# Substitutions in an antibody Fv against a response regulator

The target was a response regulator transcription factor from a Solirubrobacterales bacterium, possibly a single domain of it.

Target: MPCEAAHARLDLARVLRSLAQDKAARREERQAAHTLQRLGAARTVLARATGQSGELSARELEVLSLVAKGLSDREIAQRLALSPHTVHRHVSNILVRLGESSRTAAVAHATHQGLL

Starting Fv, numbered sequentially along each chain: VH: QVQLKESGPGLVAPSQSLSITCTVSGFSSTQRSDHWVRQPPGKGLEWLGVILPLGNTHYNSALMSRVSISKDNSKSQVFLKMKSLQTDDTAMYYCARVQIRLGRDPKQSMYWGQGTSVTVSS VL: QAVVTQESALTTSPGETVTLTCRSSTGIVDDGALVNWVQEKPDHLFTGLIGGTSNRTPGVPARFSGSLIGDKAALTITGAQTEDEAIYFCALWHRSTFVFGGGTKLTVL

The predicted pose of the binder on its target:
Amino acid sequence: MPCEAAHARLDLARVLRSLAQDKAARREERQAAHTLQRLGAARTVLARATGQSGELSARELEVLSLVAKGLSDREIAQRLALSPHTVHRHVSNILVRLGESSRTAAVAHATHQGLL
Amino acid sequence: QVQLKESGPGLVAPSQSLSITCTVSGFSSTQRSDHWVRQPPGKGLEWLGVILPLGNTHYNSALMSRVSISKDNSKSQVFLKMKSLQTDDTAMYYCARVQIRLGRDPKQSMYWGQGTSVTVSS
Amino acid sequence: QAVVTQESALTTSPGETVTLTCRSSTGIVDDGALVNWVQEKPDHLFTGLIGGTSNRTPGVPARFSGSLIGDKAALTITGAQTEDEAIYFCALWHRSTFVFGGGTKLTVL
Repeated sequence: MPCEAAHARLDLARVLRSLAQDKAARREERQAAHTLQRLGAARTVLARATGQSGELSARELEVLSLVAKGLSDREIAQRLALSPHTVHRHVSNILVRLGESSRTAAVAHATHQGLL
Repeated sequence: QVQLKESGPGLVAPSQSLSITCTVSGFSSTQRSDHWVRQPPGKGLEWLGVILPLGNTHYNSALMSRVSISKDNSKSQVFLKMKSLQTDDTAMYYCARVQIRLGRDPKQSMYWGQGTSVTVSS
Repeated sequence: QAVVTQESALTTSPGETVTLTCRSSTGIVDDGALVNWVQEKPDHLFTGLIGGTSNRTPGVPARFSGSLIGDKAALTITGAQTEDEAIYFCALWHRSTFVFGGGTKLTVL
């Protein structure tokens, strides 16, 4: 299973870094990134593997606020003059950055932190 | 590192309006909320309201008919407007910024201005 | 509207550990309350100490810590110093508003 193999490579990279083998770790990370990119999941998984989290872009915060108002991805796309595919990508990136599994949970997360 | 400074009129006649400007300097992320708080002489703190990053506002329900908060991000300024002032609106007025980091380990830090004195007197 | 209750005054001595508490009339104080602790020193100098229950603002001495104890929020000063004599406010986030407690005057003798 290519996705599971890519995640295993990222686990190996963490071990290699703990052993101060940074070149070997970077090699495993590149192989995992290449595989995940082909599977259409690379940006989300790679962001988690590299430790990126916690700060939404201005556009992502704007998208999330419209999700909170109950707009669908199509309605958000029309409102922001974006493609629905681009909005879906923003929503997916928001979920990864917040560590949440649904649009509702992402809205709740930002609302509970006093941003919405 | 973040610094806030309030600038206001000092003295206001009863029934008049108040405008206070908060100027923010230093590095700050876009994930923030800006608050107004006041302290009447010899009393505790009273929260007035907040403006969120995208401009939504929430106000103290006891004051919401008289309070308006706005901002100009290009000038790094936050504004408090209050109408129909009376002597019991005499207080120190503060702006405060809450900087927020989202994610699995969310974090917040609140930074305060030095305050500006407002006296309502004829 | 929620009422936030703090001890009106506490006395401690240099080197002692003291804990200030913050209770809500609406129920248990949890992480969703976004508890903030703020110190007031003369002349109206306000400093944010703790945000989001336990996050110490950069530059705040390590002797200040925030936590949840039972159904309340707590600010603990481990090894109090004479300069910690001040008024301490908590603020709780409730329904998109902050509500401040009445403040605790801490005396260090």

All structures and binding outcomes here were computed rather than measured.

## Step 1: heavy L102Q

Heavy L102 in CDR-H3 lay against target L56, L98, H109, Q113 and L115, and shared a backbone hydrogen bond with G54. With L102Q present, the predicted hold loosened sharply, so the starting design stayed. No reliable pose emerged, but a polar amide probably suited this leucine-rich patch poorly.

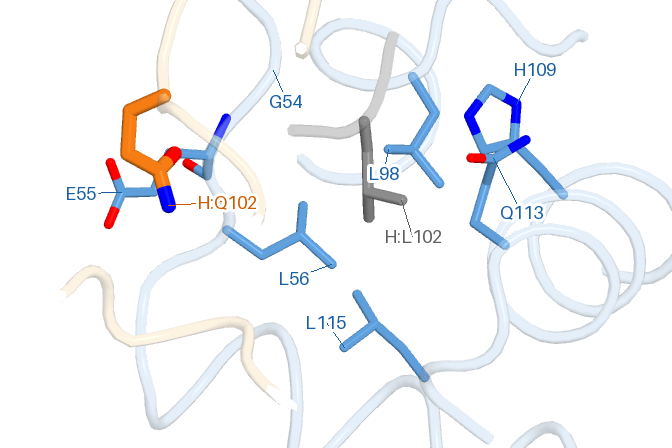
Heavy L102Q overlaid on the earlier pose, with the old side chain gray, the new one orange, and target residues including L56, L98 and L115 blue. Dashes in these pictures mark polar contacts in a single prediction; the text counts only contacts that most of the models share.

## Step 2: heavy Q31N

Heavy Q31 in CDR-H1 hydrogen-bonded to the target backbone at G54 and L56 and touched E55 and L115. The predicted effect of Q31N was a tighter hold, and it was kept. Asparagine gave up the G54 bond but retained the rest and packed against target L56, while heavy T30's backbone gained a bond to target E55. The shorter amide may have let the loop settle closer.

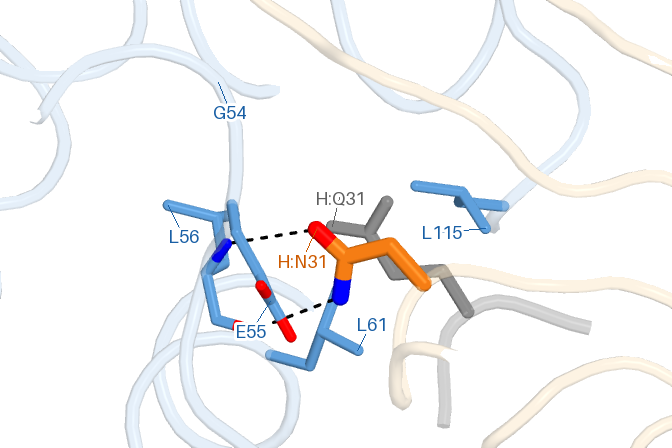
Heavy Q31N beside target G54, E55, L56 and L115.

## Step 3: heavy S29R and I100V

Heavy S29 in CDR-H1 touched target E55, and heavy I100 in CDR-H3 touched target Q113 and L115. Against the best design so far, the pair was predicted to bind better, and both were carried forward. Valine kept both partners, while arginine only grazed target S53 to E55. Heavy T30 added bonding and packing with target E55, perhaps outweighing heavy L102's lost contact with target H109. Neither substitution could be credited alone.

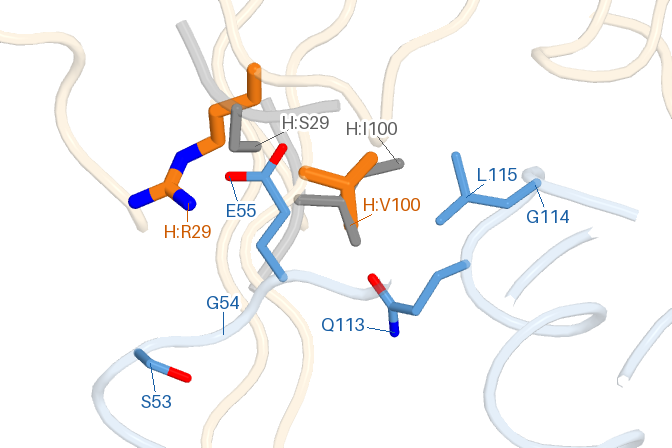
Heavy S29R and I100V with target E55, Q113 and L115.

## Step 4: heavy S33T and light G32R

Heavy S33 in CDR-H1 brushed target G114, and light G32 in CDR-L1 had no steady partner. With both substitutions present, the modelled hold tightened, and both were kept. Threonine remained marginal, whereas arginine rested against target H112. That added surface may have helped, though neither was tested alone.

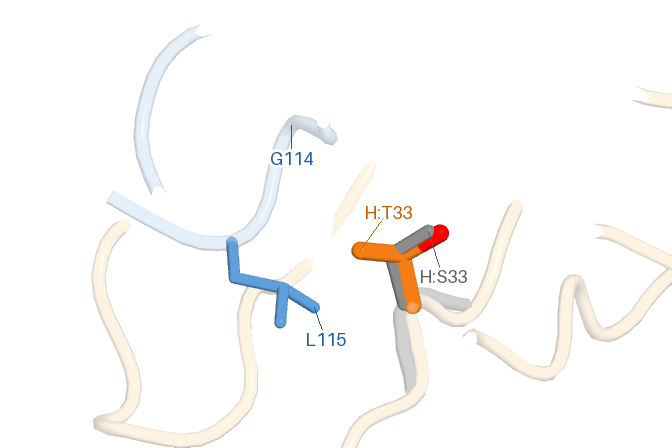
Heavy S33T near target G114 and L115.

## Step 5: heavy G103L and light R32K

Heavy G103's backbone, in CDR-H3, hydrogen-bonded to target H109, and light R32 touched target H112. The predicted effect was a looser hold, so both substitutions were dropped. Leucine reached target E55, L56 and L98, and lysine stayed on H112. However, the pose shifted, breaking bonds from heavy L102 and Q108 to the target backbone at G54 and Q113. Added bulk may have displaced the loop.

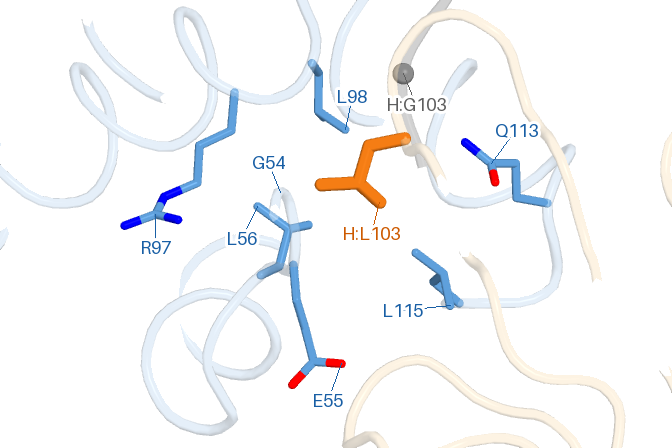
Heavy G103L among target E55, L56 and L98.

## Step 6: light L34W

Light L34 in CDR-L1 leaned on target Q113. Compared with the best design so far, L34W gave worse predicted binding and was discarded. Tryptophan covered target H112 to G114 and bonded to H112's backbone, but light W93 lost target G114. The larger ring possibly crowded out its neighbour.

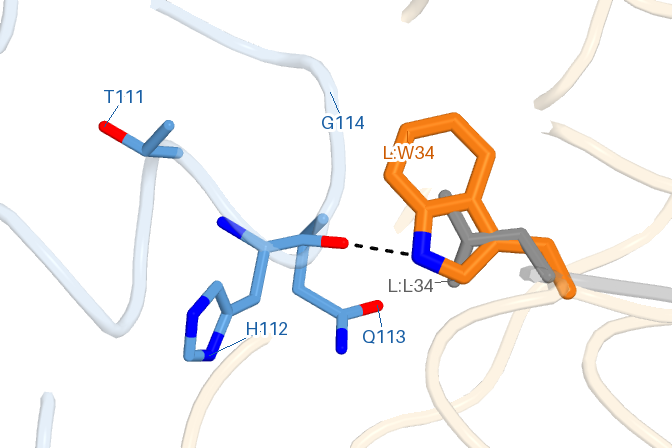
Light L34W beside target H112, Q113 and G114.

## Step 7: heavy N31K and P53W

Heavy N31 touched target E55, L56 and L115 and bonded to L56's backbone, while heavy P53 in CDR-H2 touched target L61 and L115. With both replaced, the predicted hold loosened greatly, and neither substitution was kept. The variant could not be placed reliably. Either larger side chain might have overfilled the space around target L115.

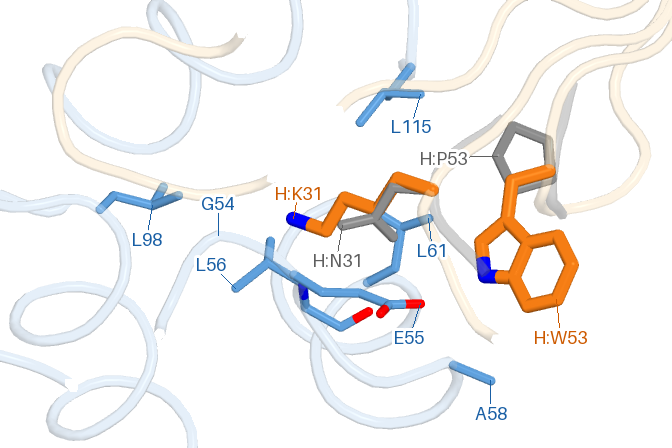
Heavy N31K and P53W overlaid on the earlier pose near target E55, L61 and L115.

## Step 8: heavy N31D and G103I

Heavy N31 bonded to target L56 beside E55, and heavy G103 to target H109. The computed effect was a much looser hold, and the pair was rejected. Aspartate kept its bond but put negative charge beside target E55, while isoleucine only skimmed G54 and H109. The pose moved, and heavy T30 lost target E55 entirely. Repulsion and loop crowding were both plausible causes.

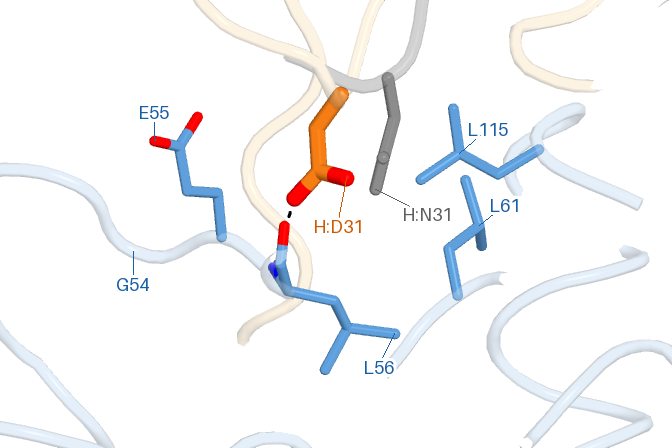
Heavy N31D next to target E55 and L56.

## Step 9: heavy T30I and L52K

Heavy T30 in CDR-H1 bonded to target E55 through backbone and side chain and touched A58. Heavy L52 in CDR-H2 touched target L116. Predicted binding roughly matched the best design so far, which stayed. Isoleucine kept the backbone bond, and lysine still touched target L116 while bonding to its backbone. Such gains may have offset the lost hydroxyl.

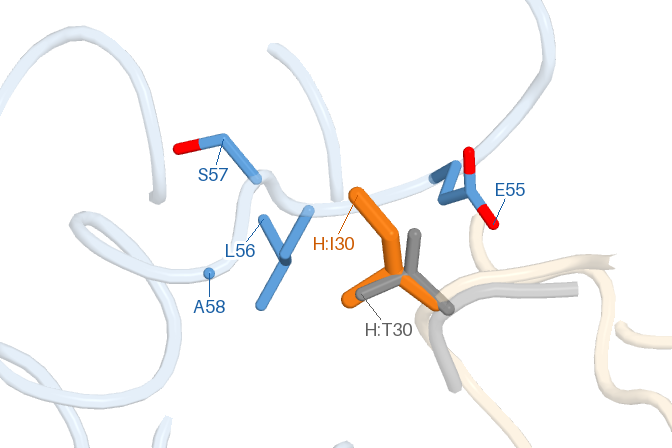
Heavy T30I near target E55, S57 and A58.

## Step 10: heavy P53Y and light R32T

Heavy P53 sat against target L61 and L115, and light R32 against target H112. With these substitutions present, the predicted hold loosened, and both were dropped. Tyrosine traded target L115 for A58, and threonine scarcely reached H112. Either loss of packing could have mattered.

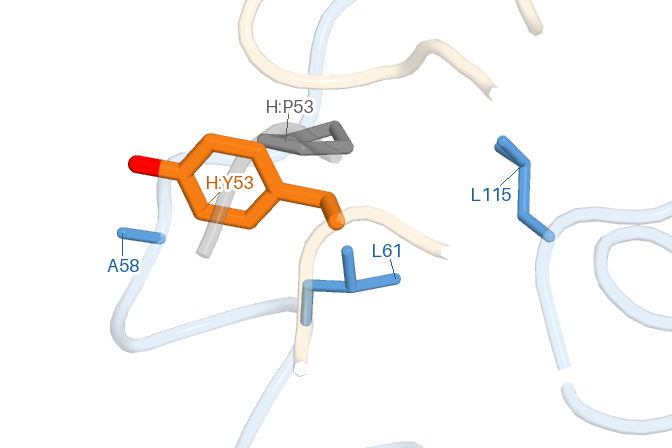
Heavy P53Y with target A58, L61 and L115.

## Step 11: heavy L52W and light R32L

Heavy L52 contacted target L116, and light R32 contacted target H112. The predicted effect was a far looser hold, so neither substitution survived. There was no dependable pose to explain why, though tryptophan may have been too bulky beside the target's C-terminus.

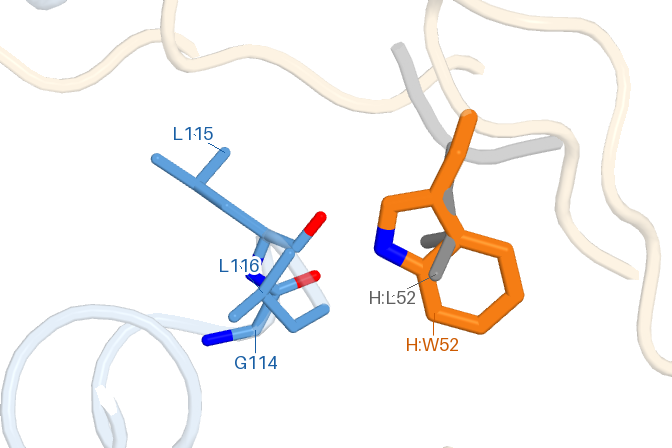
Heavy L52W overlaid on the earlier pose near target G114, L115 and L116.

## Step 12: heavy L52K and light L34Y

Heavy L52 met target L116, and light L34 met target Q113. Relative to the best design so far, the pair was predicted to bind worse and was discarded. Lysine again bonded to target L116, and tyrosine to Q113, but heavy P106 and Q108 lost contacts with that glutamine. Since lysine had been tolerated in step 9, suspicion fell on the ring, without proof.

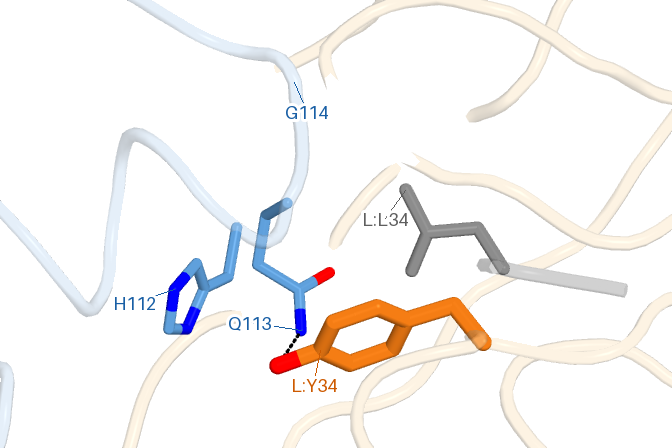
Light L34Y beside target H112, Q113 and G114.

## Step 13: heavy T30S

Heavy T30 hydrogen-bonded to target E55 and packed against E55 and A58. With T30S present, the predicted hold stayed about level, and threonine was retained. Serine preserved the bonds without the packing, suggesting that the methyl group contributed little.

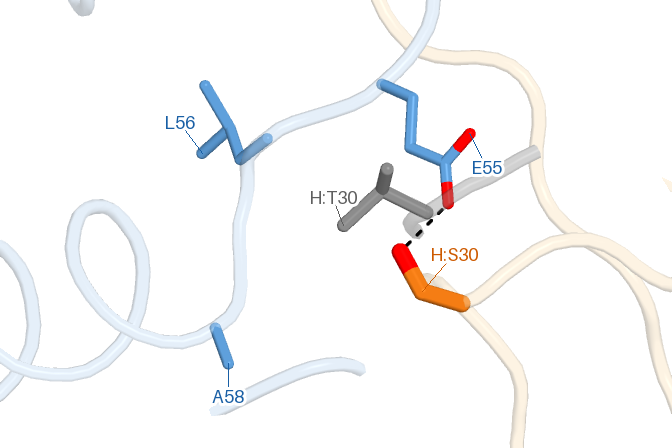
Heavy T30S near target E55 and A58.

## Step 14: heavy P53T and light L34I

Heavy P53 touched target L61 and L115, and light L34 touched target Q113. The modelled effect was a looser hold, and both substitutions were dropped. Threonine kept only target L61, while isoleucine moved from Q113 to H112. Shape may have mattered as well as size, at either position.

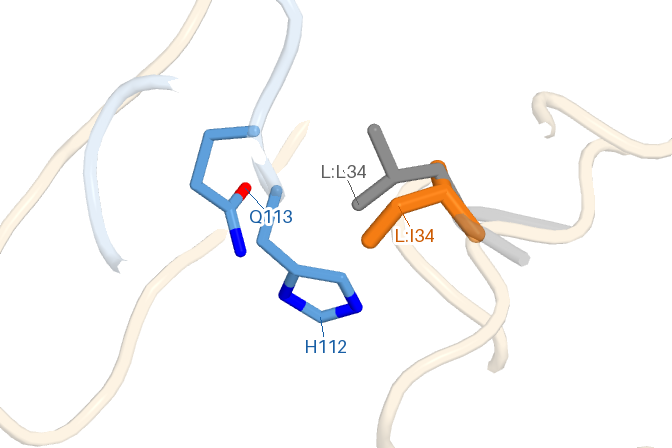
Light L34I near target H112 and Q113, with the old binder overlaid on the new pose.

## Step 15: heavy L52M and L102Y

Heavy L52 touched target L116, while heavy L102 nestled among target L56, L98, Q113 and L115. Against the best design so far, predicted binding was far worse, and the pair was rejected. Methionine kept target L116 and added G114. Tyrosine preserved the backbone bond to target G54 but lost L56 and L115, and heavy G103 lost its bond to target H109. A poorly fitting ring seemed the likelier cause, though it was not isolated.

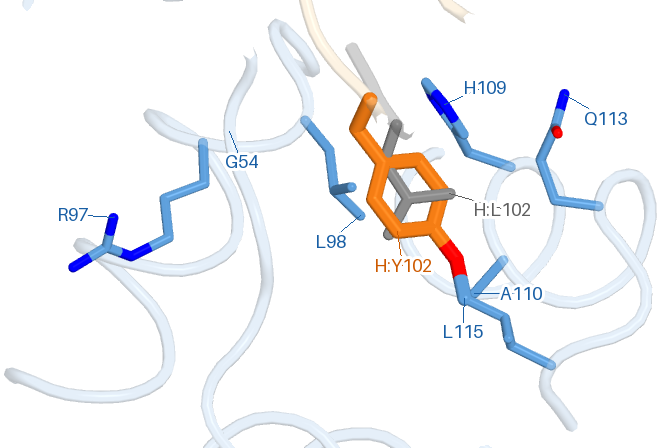
Heavy L102Y among target G54, L98, H109 and Q113.

## Step 16: heavy R104Y

Heavy R104 in CDR-H3 only grazed target L98 and G99. R104Y left the predicted hold essentially unchanged and was not adopted. Tyrosine likewise just brushed target L98, suggesting a peripheral position.

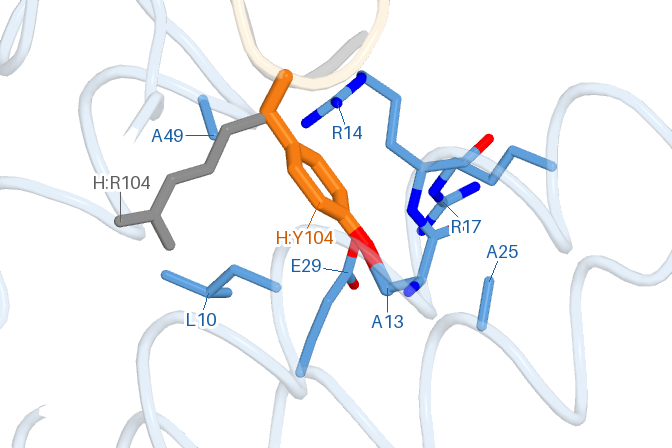
Heavy R104Y with target L10, R14 and R17, the old binder overlaid on the new pose.

## The overall best design

The best design came from step 4, carrying heavy S29R, Q31N, S33T and I100V plus light G32R. It was predicted to bind far better than the start, with a confidently modelled interface.

Final Fv: VH: QVQLKESGPGLVAPSQSLSITCTVSGFSRTNRTDHWVRQPPGKGLEWLGVILPLGNTHYNSALMSRVSISKDNSKSQVFLKMKSLQTDDTAMYYCARVQVRLGRDPKQSMYWGQGTSVTVSS VL: QAVVTQESALTTSPGETVTLTCRSSTGIVDDRALVNWVQEKPDHLFTGLIGGTSNRTPGVPARFSGSLIGDKAALTITGAQTEDEAIYFCALWHRSTFVFGGGTKLTVL

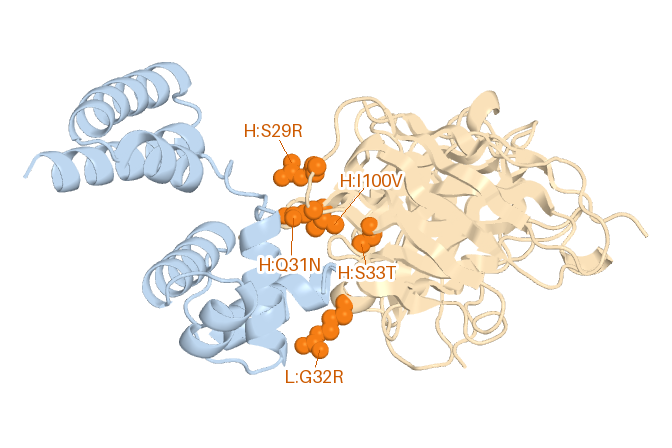
The final complex, with the target pale blue, the binder pale orange, and side chains differing from the start as orange spheres.

## What this target wanted

The predictions favored leucine at heavy 102, filling the patch formed by target L56, L98 and L115, with glycine beside it at heavy 103. They also favored a short, neutral amide at heavy 31, bonding to target L56's backbone. Heavy 30 could be threonine or serine, both bonding to target E55.

Around that core, the preferred design used compact heavy P53 and V100 against target L115, and heavy L52 against target L116. Light L34 and heavy P106 and Q108 shared target Q113, while the long light R32 reached target H112 and the aromatic light W93 covered target G114.

The predictions disfavored glutamine at heavy 102 and tryptophan at light 34. Paired substitutions also cautioned against charge at heavy 31, bulk at heavy 103, and aromatic rings at heavy 52, 53 or 102. Extra contacts were a poor guide: a salt bridge from heavy R29 to target E55 appeared in several variants predicted to bind worse. Overall, the predictions favored preserving the hydrophobic core and the CDR-H3 hydrogen bonds around it.